User: The target is bacterial 4-oxalocrotonate tautomerase. Where does this 65-residue minibinder sit on it?

Target: MPYIHIQVSGDPDDSLAAKIAASASELTARILGKDPALTAVVIDFIAASRWFIAGSVLTASTKRSYHWSVSITDETNTKAEKARYMRDVHEEMNRLLGGVADHSYIYVIDARAAAYGWGGETQEHRYQHA

Starting binder: SLRAAAARVRTLEDLLGVLRDIYYYLDERGLPHEDFVARRREVLKFGLSFADRVAALRAIVDSLQ

This is the structural model for those sequences.
Amino acid sequence: MPYIHIQVSGDPDDSLAAKIAASASELTARILGKDPALTAVVIDFIAASRWFIAGSVLTASTKRSYHWSVSITDETNTKAEKARYMRDVHEEMNRLLGGVADHSYIYVIDARAAAYGWGGETQEHRYQHA
Amino acid sequence: SLRAAAARVRTLEDLLGVLRDIYYYLDERGLPHEDFVARRREVLKFGLSFADRVAALRAIVDSLQ
């Protein structure tokens, strides 16, 4: 049930996107306990010329960057799991991208079960009426 | 108590609250989380009836006593 949106600096690269999507599903399953069959991953590539860290355009750096957002149902993961997830995501993205800026941001978005859903139904409904 | 809270579960919010309280019960006592994590995944897996989720939750609480 998680939705994962990942922005990556650089030119579009479908082979890299597939690797990132596979890693996103694996990390989210292993660390957050989410079913890969219910996980959606969307990846955008953003030109480095439009990406700024500390006021400097990313094209002036040998490092890449990312912004990672994962939406999950609130209260289904602990703060310890989230902290490990953020650490392991950063390590994996550093490996896949060949070096990432420390200022690469991740959101674990705790969504209220009545305000988050898929396939036209809320998570609250799916948990209570399956 | 966890047992009392589990007995009162009527909604998803109640169920998730008891799962959170079990985590903190284990954490406060320095107890391992691996078995709880696996069993929580079973409580929350796709396709279970709510009654089965509550039964699985209560079984976890009973095992802590």

Advisor: The site centres on the target's E75 to E81 stretch and the helix carrying Y127 and Q128, with a hydrophobic patch at L38 and W118. The binder faces it with helices 2, 3 and 4 and a loop. Every structure and binding verdict here comes from prediction, not measurement.

User: Call the best design so far the parent. In the first trial, is binder mutation Y23->T an upgrade for binding?

Advisor: No, it's predicted to be a sideways move. Y23, on helix 2, rests against the target's T78, while the shorter threonine finds no lasting partner. That packing apparently adds little, and the parent stays.

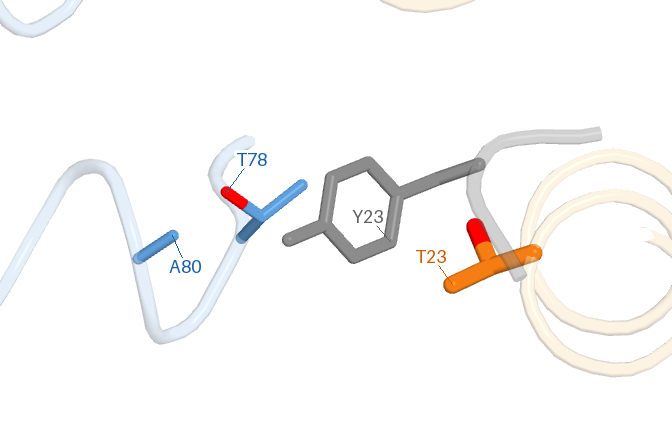
Y23->T near the target's T78 and A80, with the old side chain gray, the new one orange and target residues blue. Here and below, any dashes link polar atoms that lie close in one sampled model; the text follows the consensus of the predictions, so the two can differ.

User: How does R10->E rate for affinity: positive, negative or null?

Advisor: Null, the prediction suggests. Neither side chain at this loop position keeps in contact with the target, which probably explains why reversing the charge is tolerated. R10 is retained.

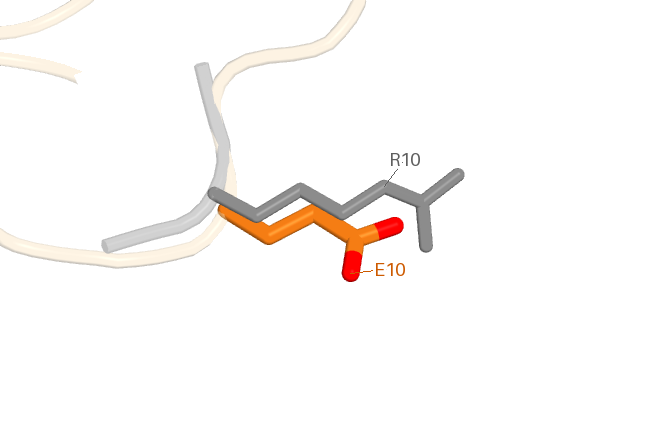
R10->E, with no target residue close enough to draw.

User: Would E13->D/L16->R/R41->D/L48->K outcompete the parent for the target?

Advisor: No, it's expected to lose, so the parent stands. On the parent's helix 2, L16 lies against the target's E75, while R41 on helix 3 meets G33 and hydrogen-bonds to the R30 backbone. Binder E13 and L48 only graze the target. The variant has no reliable modelled placement; disturbing L16 or R41 may be why, but this trial isolates neither.

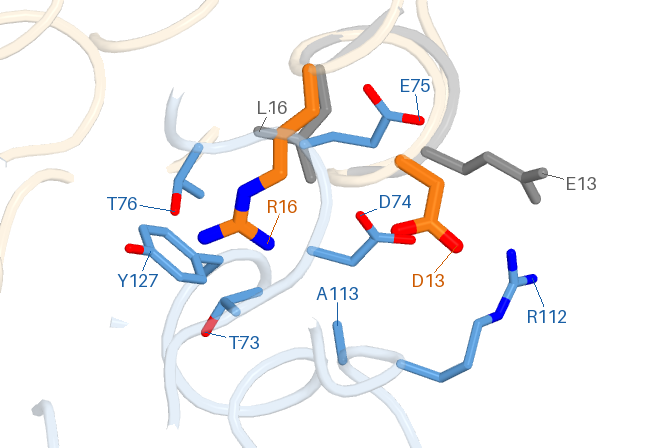
L16->R and E13->D laid onto the parent's pose, near the target's E75, R112 and Y127.

User: Is R40->K an upgrade over the parent?

Advisor: Yes, it's a predicted upgrade. On helix 3, lysine keeps arginine's salt bridge to the target's E81 and adds a hydrogen bond to the T76 backbone. Binder R20 also settles against the target's E75. These additions plausibly account for the gain, and K40 is carried forward.

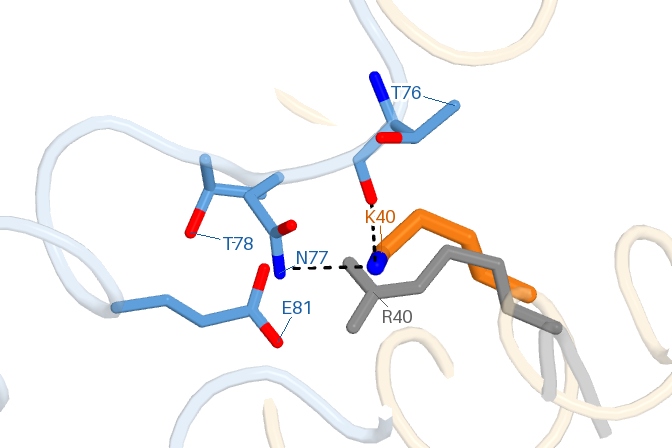
R40->K beside the target's T76, N77, T78 and E81.

User: Rate K40->S/R41->E/F46->I/R53->I for affinity.

Advisor: Strongly negative, by prediction. In the parent, K40 and R41 both pair with the target's E81, loop residue F46 nestles against M1, L38 and W118, and R53 on helix 4 lies along Y127 and hydrogen-bonds to its backbone. The variant removes three positive charges and an aromatic ring, adds an acid near E81, and cannot be placed with confidence. Any of these could contribute, and none is kept.

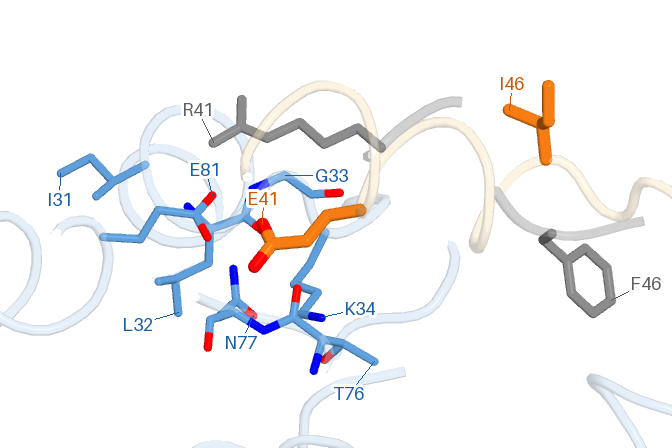
R41->E and F46->I laid onto the parent's pose, with target residues including I31, G33 and E81.

User: Would L12->G outcompete the parent?

Advisor: No, the prediction has it losing. L12, at the start of helix 2, touches the target's Y127 and Q128 and makes a backbone hydrogen bond to Q128. With glycine, no dependable complex emerges. Glycine offers no side chain and tends to loosen helices, either of which could matter. The parent is unchanged.

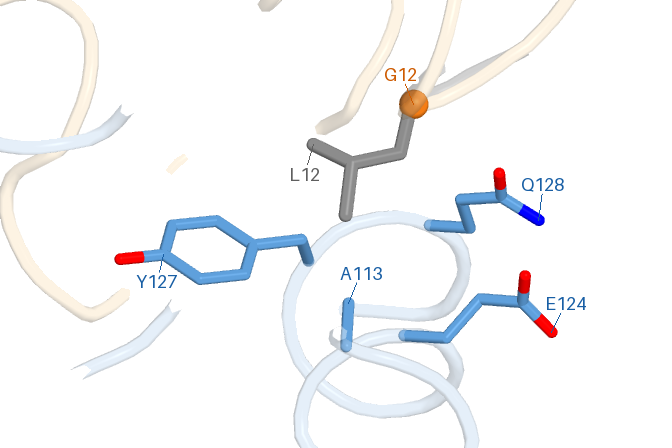
L12->G laid onto the parent's pose, near the target's E124, Y127 and Q128.

User: Is L12->A an upgrade?

Advisor: Yes, it's an upgrade in computed binding. Alanine keeps the backbone hydrogen bond to the target's Q128 but leans on E124 instead of Y127 and Q128. Binder R10 gains its own backbone bond to Q128 and Y23 reaches the target's K79, although binder E13 now sits near the like-charged E124. A small side chain may let the binder seat differently, with alanine supporting the helix as glycine cannot. A12 joins the parent.

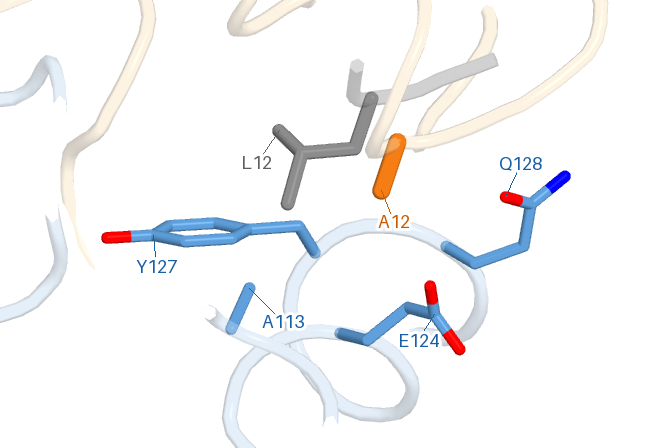
L12->A among the target's A113, E124, Y127 and Q128.

User: Is A12->T/R41->D/L44->M/L48->Y positive, negative or null for affinity?

Advisor: Negative, by a large predicted margin. The parent's A12 fits against the target's E124, R41 bonds to E81 and the I31 backbone, L44 on helix 3 packs against T76 and Y127, and L48 skims A130. The variant has no trustworthy pose. Branched threonine might crowd the interface, or aspartate might repel E81, but the causes can't be separated. The parent stays.

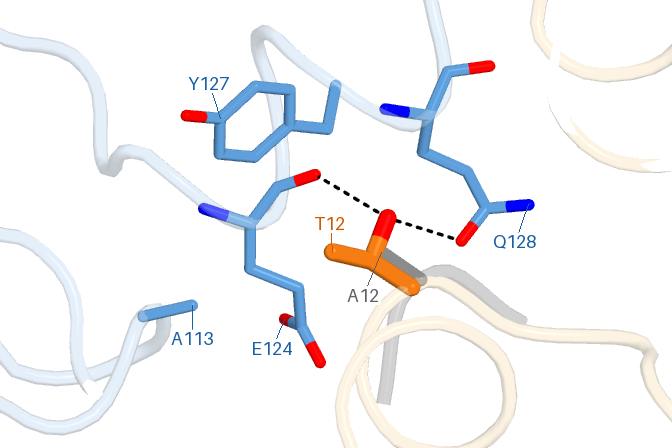
A12->T near the target's A113, E124, Y127 and Q128.

User: Would S49->V outcompete the parent?

Advisor: Plausibly not; they look evenly matched in the prediction. Serine and valine both just brush the target's A130 from a binder loop, so polarity here seems to matter little. S49 remains.

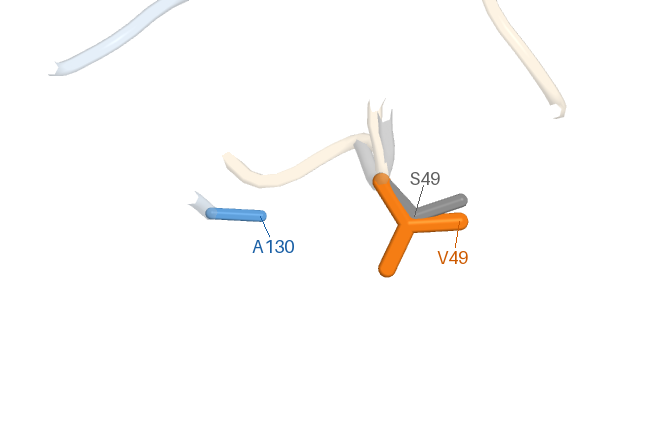
S49->V beside the target's A130.

User: Is Y23->E an upgrade for binding?

Advisor: Yes, it's modelled as an upgrade. Tyrosine lies against the target's T78 and K79; glutamate keeps the T78 contact and hydrogen-bonds to the K79 backbone. Since threonine is neutral in the earlier trial, the gain probably comes from that bond rather than from removing the ring. E23 is carried forward.

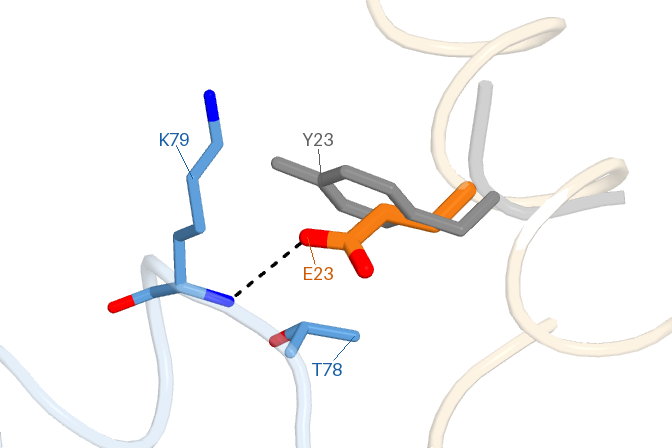
Y23->E beside the target's T78 and K79.

User: Rate E13->I/K40->R/R41->I/F46->Y for affinity.

Advisor: Positive, according to the prediction. On helix 2, I13 gives up glutamate's salt bridge to the target's R112 but replaces a like-charge encounter at E124 with packing. R40 preserves lysine's contacts with T76 and E81, and Y46 covers L38 and W118 as phenylalanine does. I41 loses the bonds to I31 and E81 and hardly reaches G33.

Elsewhere, binder A12 gains contact with the target's Y127 and Q128, while binder R10 loses its bond to Q128 and D27 its salt bridge to K79. Relieving repulsion at E124 is a plausible benefit, though no single mutation can take the credit. All four enter the parent.

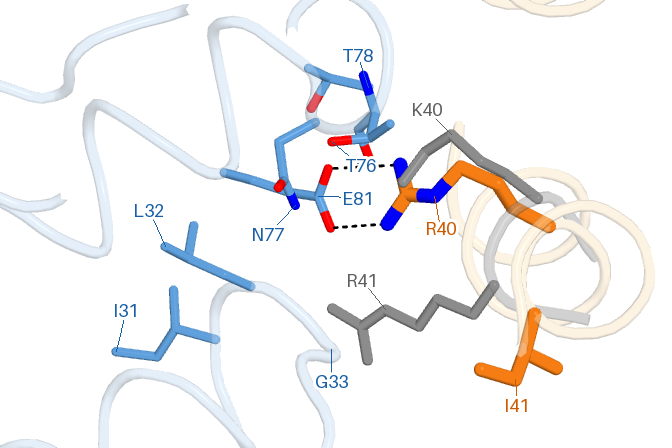
K40->R and R41->I near the target's I31, G33, T76 and E81.

User: Would L16->R outcompete this parent?

Advisor: No, it's expected to lose badly. L16 tucks against the target's E75 and Y127, and the arginine variant finds no convincing placement. Despite the nearby acid, this spot appears to suit a compact hydrophobic side chain better than a long, charged one. L16 stays.

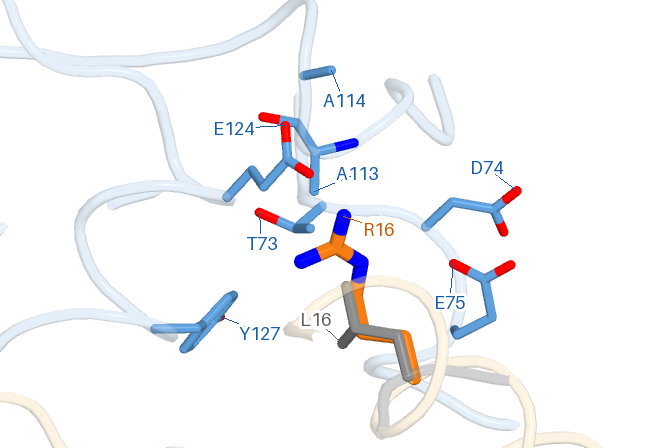
L16->R laid onto the parent's pose, near the target's D74, E75 and Y127.

User: Is R40->Q an upgrade?

Advisor: No, it's a steep predicted downgrade. R40 presses against the target's T76, hydrogen-bonds to its backbone and forms a salt bridge with E81. With neutral glutamine, the binder's position becomes uncertain. Both lysine and arginine serve here, so positive charge is the likely requirement, and R40 is kept.

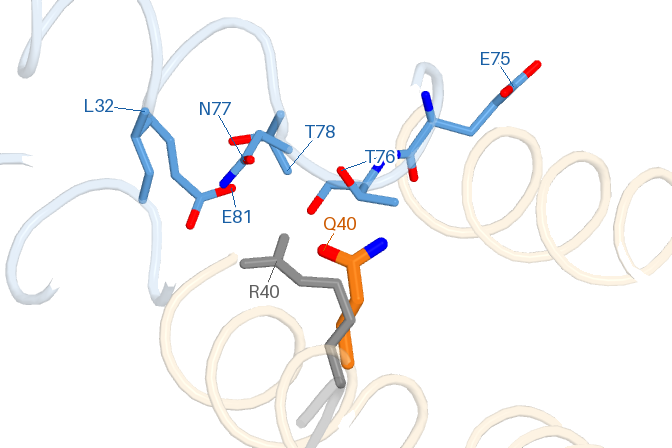
R40->Q laid onto the parent's pose, near the target's T76, N77 and E81.

User: How does R20->I rate for affinity?

Advisor: Strongly negative, as computed. From helix 2, R20 forms salt bridges with the target's D74 and E75. Isoleucine still touches E75 but cannot pair with either acid, which suggests that packing alone is a poor substitute for charge. The parent keeps R20.

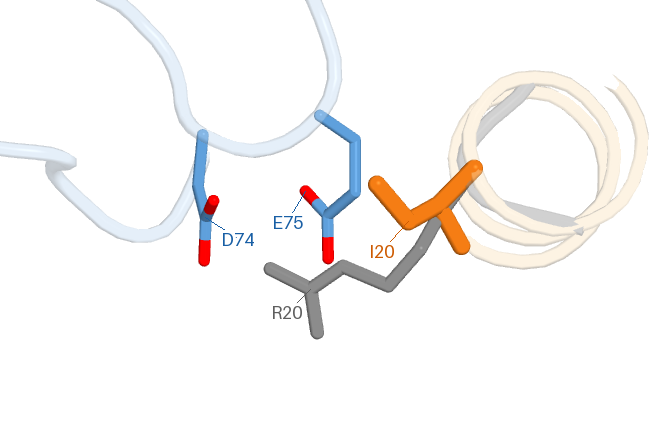
R20->I beside the target's D74 and E75.

User: Would T11->L outcompete the parent?

Advisor: No, it's predicted to lose heavily. T11, in the loop before helix 2, has only a glancing contact with the target's Q128, yet the variant lacks a reliable pose. The contacts don't explain this. Threonine often caps the start of a helix, so leucine may disturb the binder's own shape. T11 remains.

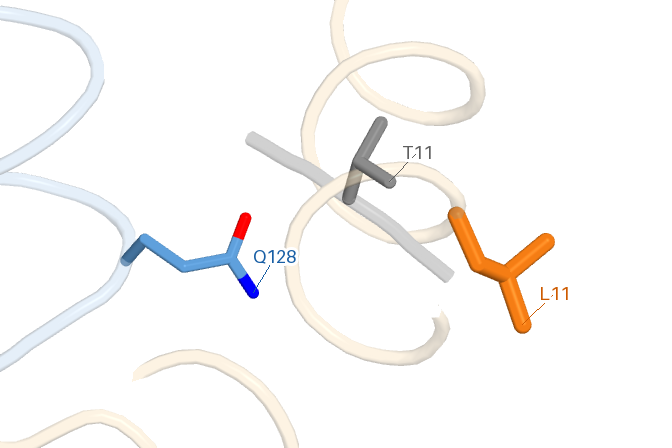
T11->L laid onto the parent's pose, near the target's Q128.

User: Is I13->K/L16->D/L44->E/R53->E an upgrade?

Advisor: No, it's a major downgrade in predicted binding. The parent's I13 rests on the target's E124, while L16, L44 and R53 all meet Y127. The variant puts charges at three hydrophobic positions and reverses another, and no credible complex results. Lost packing and repulsion from the target's E75 are both possible, with the individual effects unresolved. The parent stands.

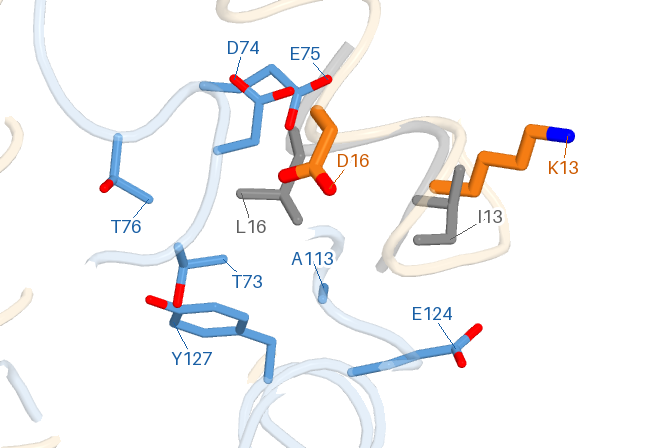
L16->D and I13->K laid onto the parent's pose, near the target's E75, E124 and Y127.

User: Which design comes out best overall?

Advisor: The one that differs from the start by L12->A/E13->I/Y23->E/R41->I/F46->Y, with position 40 back at arginine. Its predicted binding is far better than the starting design's, and its interface is modelled with confidence.

Final binder: SLRAAAARVRTAIDLLGVLRDIEYYLDERGLPHEDFVARRIEVLKYGLSFADRVAALRAIVDSLQ

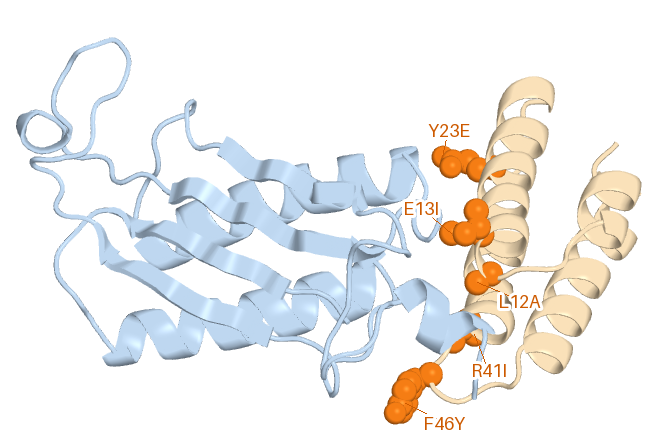
The whole final complex, with the target pale blue, the binder pale orange and side chains that differ from the start as orange spheres.

User: What does this target want from a binder?

Advisor: The predictions favor positive charges placed where they can pair with its acids: arginine at binder position 20 for D74 and E75, and arginine or lysine at 40 for E81 and the T76 backbone. They also favor leucine at 16 against the target's E75 and Y127, a small, helix-friendly alanine at 12, and glutamate at 23 for the K79 backbone.

Other preferences rest only on contacts or combined mutations. These are hydrophobic I13 against the target's E124, L44 and R53 around Y127, an aromatic ring at 46 over L38 and W118, and V37 and F50 against E81 and Q128 respectively.

Binder positions 10 and 49 tolerate the substitutions tried. The predictions argue against removing the charge at 20 or 40, introducing one at 16, placing glycine at 12 or swapping T11 for leucine. An acid at 41 also looks unfavorable, though it only ever appears alongside other mutations.